Client: The target is cytochrome c oxidase assembly factor 6 from Decapoda: MSFRDKGVRKACWESRDRYWACLDLPDIQRDHCLELRRLYEMACPVHWVKHFDRKRQYMEFKERIHSTPGGVPTGVALSRP

The starting nanobody, numbered sequentially along its chain, is: EVQLVESGGGLVQPGGSLTLSCAASGSISGSPNLAWYRQAPGKKRELVAGIIAKDYLLYADSVKGRFTISRDNAKNSVYLQMNSLRAEDTAVYYCAVPPRPGPPTYHWGQGTLVTVSS

Modelled complex:
């Protein structure tokens, strides 16, 4: 695989972005994104998939912590006057 | 903030067709994701069709081959063509233009009711 090809890198990044965009849809079931996952794994080298998957998990973890003090969401804390 | 107004719902017999429309108050040309959802009484809201990352078409298995999502950027509109309708397609249908990155609370519109009954 040649990475002098901007097209190869672009295809990987676009497939990742499509998969992530699917996961970001409201009320989404992961089954709806399985084909996009497959395309993403086909377009990207395995180590990039592992890297991006870890990055997304970290971003989702940070989002949950920043939305609720103490890192555990509670409906009571959000409803305080 | 983009406000969405769904229209085109109604009562139709099984096997019939409807076209749903979603008019946006602002430009949707920069929005990478556009989608239609539906919610039947007593059920969770579910994805029906989407345009993902501007150009990838995604359909729920239950509607593949019967429904077609499209967009018209000049009219700031999203459409859902529904053919070969079945009783199980009865639901309130919602248009979605998910916001750009960030932790947004998504605001659903009122939707448009589709009733498929003989």

Consultant: The structures and binding changes are all computational predictions, not measurements.

Client: How would predicted binding to the target shift if the binder took on P103G?

Consultant: It would probably not shift. The binder's P103, in CDR3, rests against target E63, while glycine finds no lasting partner. Binder N33 also loses hold of target A21 and L25, and binder I52 of target R18, at no evident predicted cost. The starting design stays.

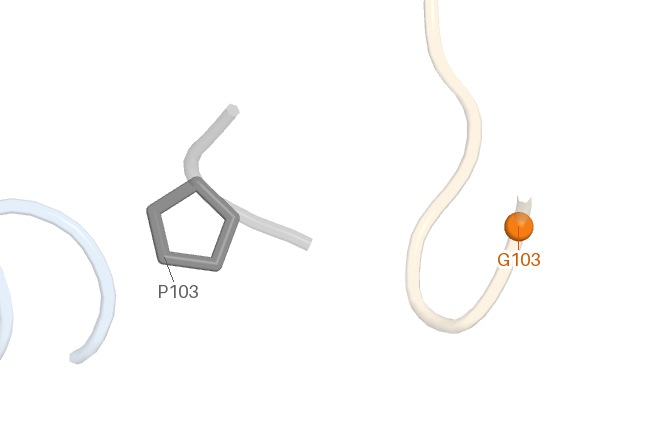
P103G, with no target residue near enough to draw; close-ups show old side chains in gray, new ones in orange and target residues in blue. Dashes in these pictures mark polar contacts in a single prediction; the discussion ignores those that don't recur across predictions.

Client: Tell me if N33E is expected to compromise binding.

Consultant: Yes, predicted binding is badly compromised. In CDR1, binder N33 hydrogen-bonds to the backbone of target A21 and lies against L25. The variant has no reliable placement on the target. Glutamate may fail because it brings a charge to a largely nonpolar spot.

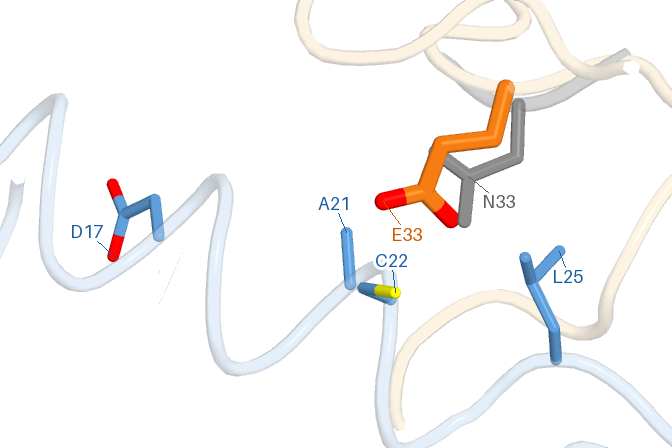
N33E overlaid on the earlier pose, with target D17, A21, C22 and L25.

Client: Is the I52L/Y56I variant predicted to bind weaker than the best design so far, or stronger?

Consultant: Much weaker, most likely. In the binder's CDR2, I52 sits against target R18, A21 and L25, and Y56 against target R18, L36 and L39. No trustworthy complex emerges for the variant. Both replacements are hydrophobic, so shape presumably matters too, though neither can be blamed alone.

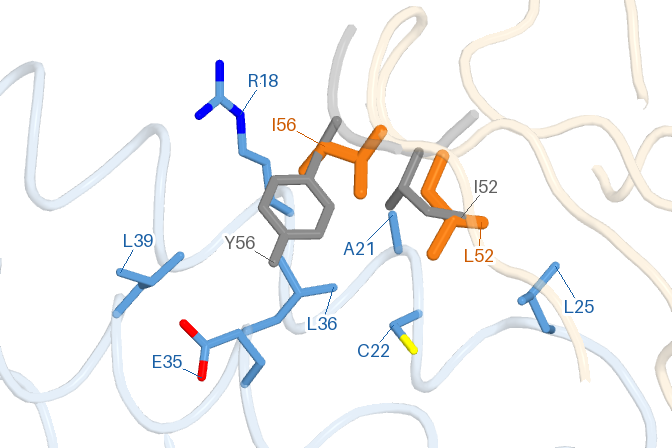
I52L/Y56I with target R18, A21, L25, L36 and L39.

Client: Say what I52W does to the interaction with the target.

Consultant: It is predicted to loosen it greatly, leaving the binder's position uncertain. Tryptophan is probably too bulky for the space isoleucine fills among target R18, A21 and L25.

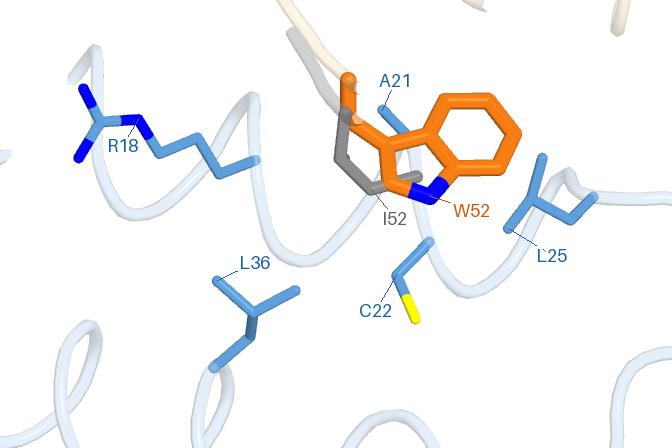
I52W overlaid on the earlier pose, with target R18, A21, C22 and L25.

Client: How would modelled binding shift with Y56K?

Consultant: It would likely weaken, and the new contacts can't be modelled reliably. Lysine removes the ring that covers target L36 and L39, and its positive charge may be unwelcome beside target R18.

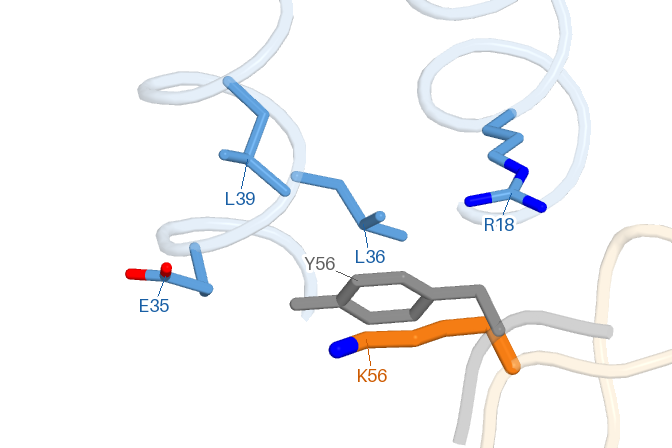
Y56K with target R18, E35, L36 and L39.

Client: Does N33L/I52W compromise computed binding?

Consultant: Yes, severely, in the prediction. Both original residues touch target A21 and L25, and the variant finds no convincing fit. I52W is very damaging alone, so this says little about leucine at binder position 33.

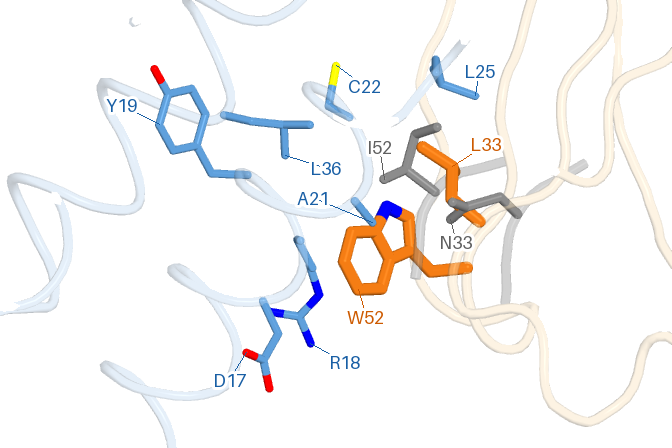
N33L/I52W with target D17, R18, A21, C22 and L25.

Client: Would I52D be expected to bind weaker than the best design so far, or stronger?

Consultant: Far weaker, most likely. Aspartate might seem a partner for target R18, but no dependable bound arrangement appears. The probable cost is putting a charge where isoleucine covers the nonpolar target residues A21 and L25.

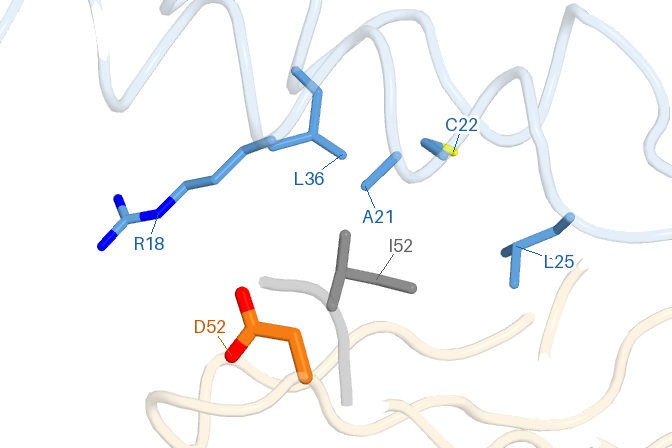
I52D overlaid on the earlier pose, with target R18, A21, C22 and L25.

Client: Say what P103R does to the interaction.

Consultant: Nothing notable; the modelled interaction holds. Proline's contact with target E63 goes, and arginine forms no stable salt bridge in its place. Binder Y106 picks up target L25 as binder N33 loses it, and binder I52 leaves target R18. The starting design remains the best so far.

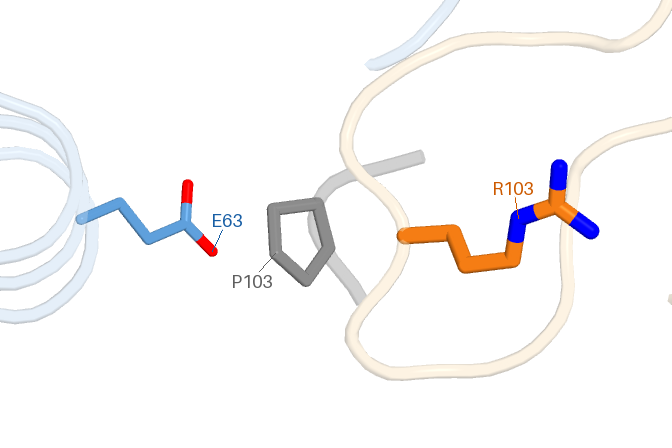
P103R with target E63.

Client: How would predicted binding shift if the binder took on P99V?

Consultant: It would probably strengthen. Neither residue at this CDR3 position keeps contact with the target, but binder Y106 gains a hydrogen bond to the backbone of target D24. Removing proline's backbone constraint may let the loop settle better. P99V is carried forward.

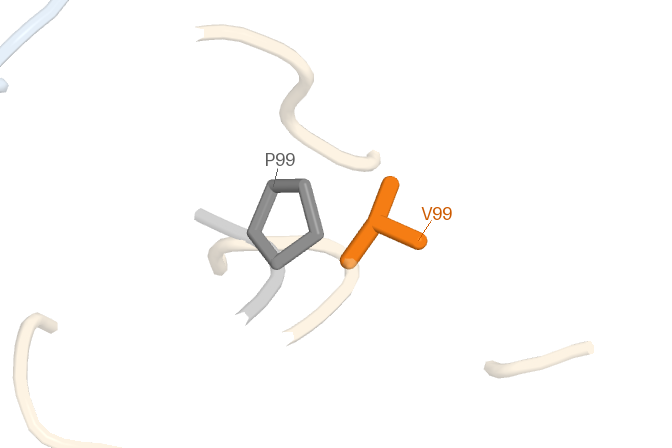
P99V, with the old binder overlaid on the new pose and no target residue near enough to draw.

Client: Tell me if N33F compromises modelled binding.

Consultant: Yes, binding is expected to suffer. Phenylalanine gives up asparagine's hydrogen bond and packing with target A21, lying against target D24, L25 and P26 instead. The ring may be too large to sit close to A21, and it isn't kept.

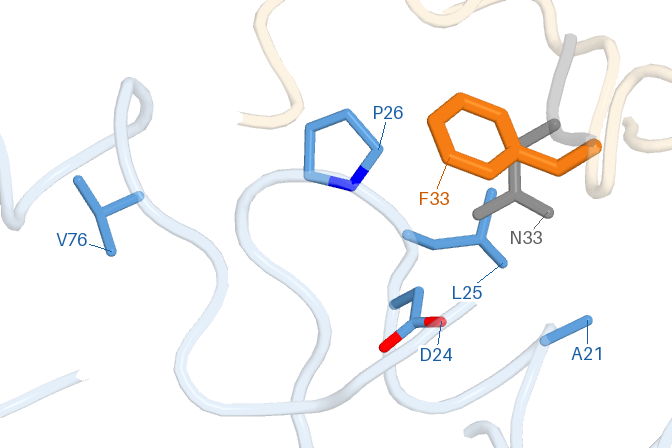
N33F with target A21, D24, L25 and P26.

Client: Is G102A predicted to bind weaker than the best design so far, or stronger?

Consultant: Probably neither; the two are predicted to be roughly equal. Binder G102, in CDR3, has no regular partner. Alanine reaches target E63, and binder P104 meets target D24, but these additions seem to count for little.

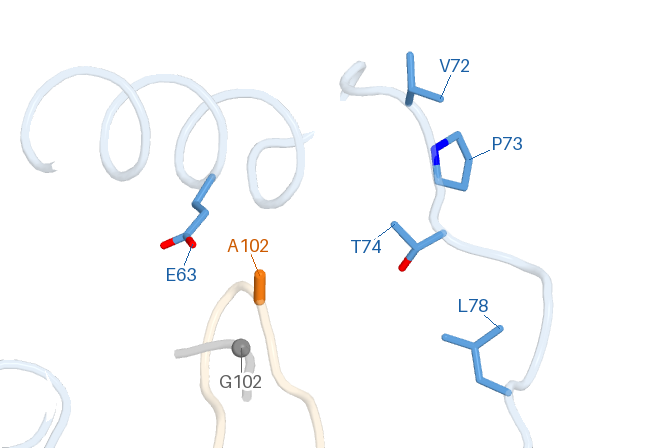
G102A with target E63, V72, P73, T74 and L78.

Client: What does G102Q do to the interaction?

Consultant: Nothing notable is predicted. Glutamine is much longer than glycine, yet it only grazes target M59 and E63. The design with P99V alone remains the best so far.

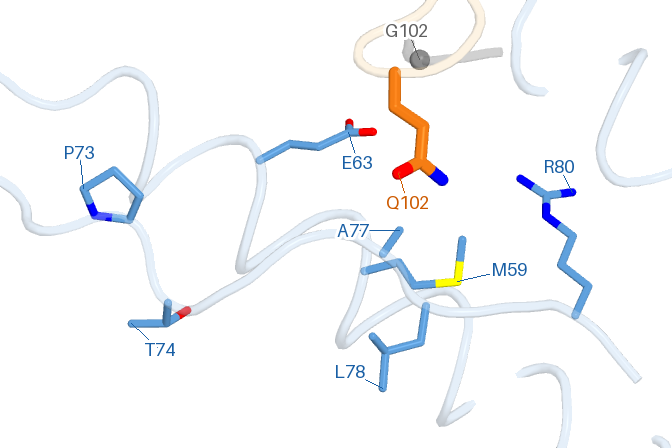
G102Q with target M59, E63 and neighbouring residues.

Client: How would computed binding shift with P32A/I52Q?

Consultant: It would likely weaken sharply. Binder position 32, in CDR1, has no consistent target contact either way. Binder Q52 still touches target L25 and hydrogen-bonds to the backbone of target C22, but the bonds from binder N33 to target A21 and binder Y106 to target D24 vanish. A polar amide may suit this patch poorly, although the two mutations aren't separated. Neither is kept.

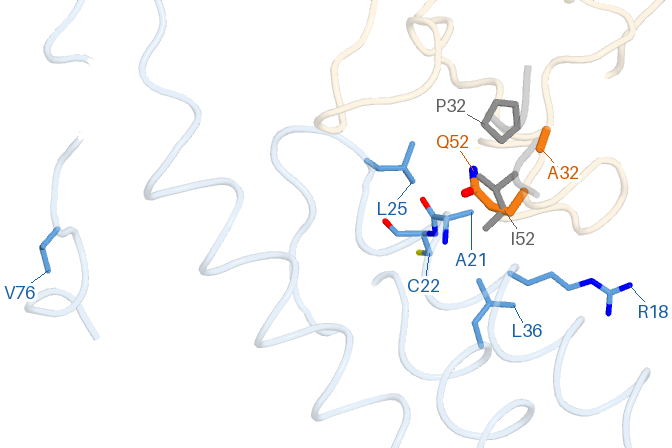
P32A/I52Q with target R18, A21, C22 and L25.

Client: Tell me if G102R/P103G is expected to compromise binding.

Consultant: No; it strengthens predicted binding. Binder R102 lies against target W20, where glycine had no partner, and binder R100 gains a salt bridge to target E63. Binder position 103 just brushes target D24 before and after. Arginine packs well on aromatic rings, and a flexible neighbour may help it reach. P103G alone is neutral in the starting design, but G102R has no separate test, so the credit goes to the pair. Both join P99V.

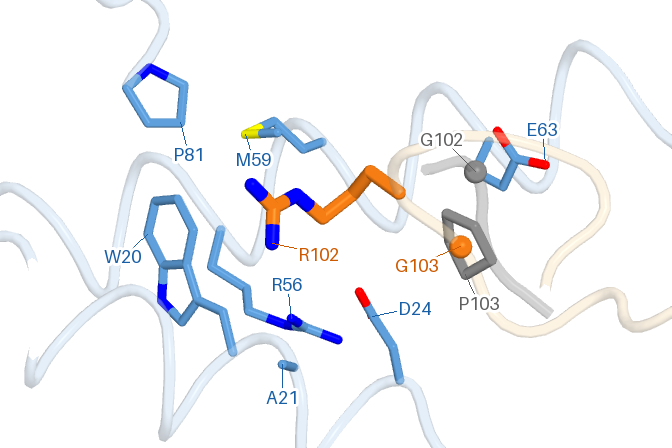
G102R/P103G with target W20, A21, D24 and E63.

Client: Would the N33V variant be expected to bind weaker than the best design so far, or stronger?

Consultant: Stronger, most likely. Valine gives up the hydrogen bond to target A21 and only skims A21 and L25. Elsewhere, binder R102 gains a salt bridge to target D17 while binder R100 loses its bridge to target E63. Binder L47 takes over target L25 from I52, which replaces binder Y56 on target R18. A compact, uncharged residue may let the interface settle in a way that outweighs the lost bond. N33V is carried forward.

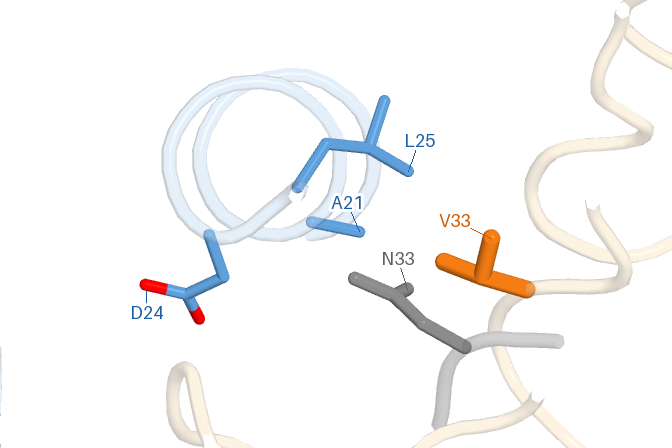
N33V with target A21, D24 and L25.

Client: Say what Y106F does to the interaction.

Consultant: Nothing notable; it is expected to hold. Either ring at this CDR3 position covers target L25 and P26, so the hydroxyl looks dispensable here. Binder R102 loses its salt bridge to target D17 but also escapes the like charge of target R16, changes that may offset each other. Tyrosine stays.

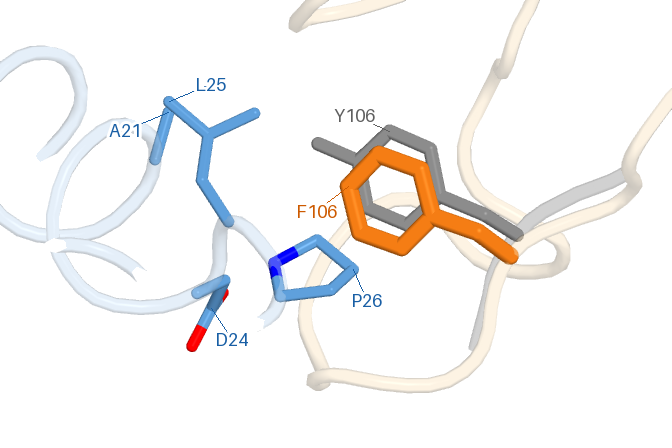
Y106F with target A21, D24, L25 and P26.

Client: How would predicted binding shift if the binder took on V33F?

Consultant: It would likely weaken. Where valine lightly touches target A21 and L25, phenylalanine presses on target D24, L25 and P26, and the binder shifts. Binder I52 leaves target R18 and binder R102 loses target D17, although binder R100 regains target E63. As with N33F, bulk seems to be the problem, so valine stays.

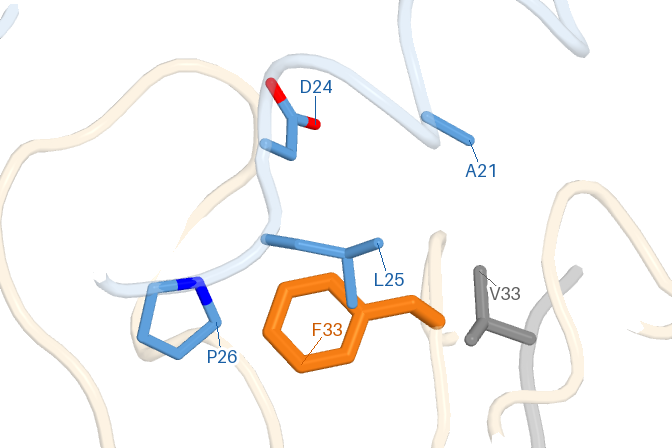
V33F with target A21, D24, L25 and P26.

Client: Is G103R expected to compromise binding?

Consultant: Yes, computed binding is weaker. Arginine forms a salt bridge with target E63, but glycine's backbone hydrogen bond to target D24 goes, as does the bridge from binder R102 to target D17. Arginine here is harmless in the starting design, so the cost probably comes from disturbing the loop arrangement around binder R102.

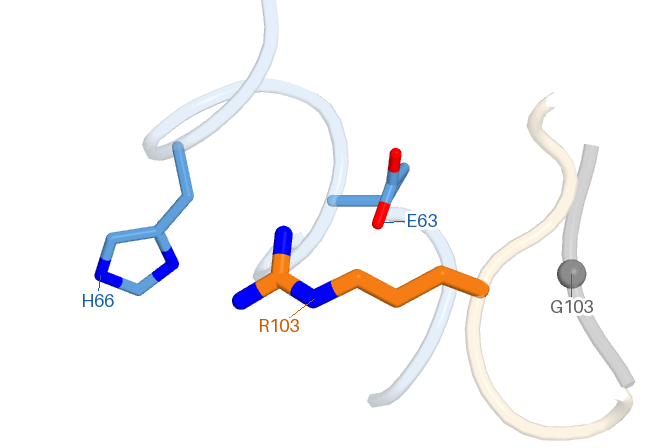
G103R, with the old binder overlaid on the new pose, beside target E63 and H66.

Client: Which design is best overall?

Consultant: The one carrying N33V/P99V/G102R/P103G. It is predicted to bind far better than the start, with moderate confidence in its modelled interface. Its sequence is: EVQLVESGGGLVQPGGSLTLSCAASGSISGSPVLAWYRQAPGKKRELVAGIIAKDYLLYADSVKGRFTISRDNAKNSVYLQMNSLRAEDTAVYYCAVPVRPRGPTYHWGQGTLVTVSS

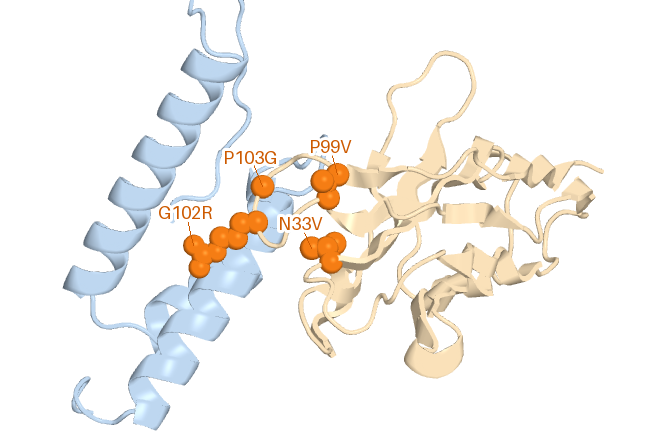
The final complex, with the target in pale blue, the binder in pale orange and N33V/P99V/G102R/P103G as orange spheres.

Client: What does this target want from a binder?

Consultant: The predictions favor nonpolar cover for the target's L25 and P26 loop, with salt bridges on either side. The binder's aromatic Y37, Y106 and W108 surround target P26, with Y37 also bonding to its backbone, while binder L47 and Y106 cover target L25. Binder R45 pairs with target D27, and binder D55 with target R18. Of these binder positions only 106 is varied, and phenylalanine serves about as well there, so the rest are inferred from the structure alone.

Along the target's helices, the predictions favor isoleucine at binder position 52, against target R18 and C22, and tyrosine at 56, against target E35 and L36. Every variant that replaces either fares worse. At binder position 33, compact, uncharged valine does best. In CDR3, they favor valine over proline at 99, and arginine at 102 together with glycine at 103, reaching target D17, W20 and D24.

They argue against a negative charge or a large ring at binder positions 33 and 52, lysine at 56, and arginine at 103 once R102 is in place. They also give little reward for reaching target E63, especially when that costs the contacts with target D17 and D24.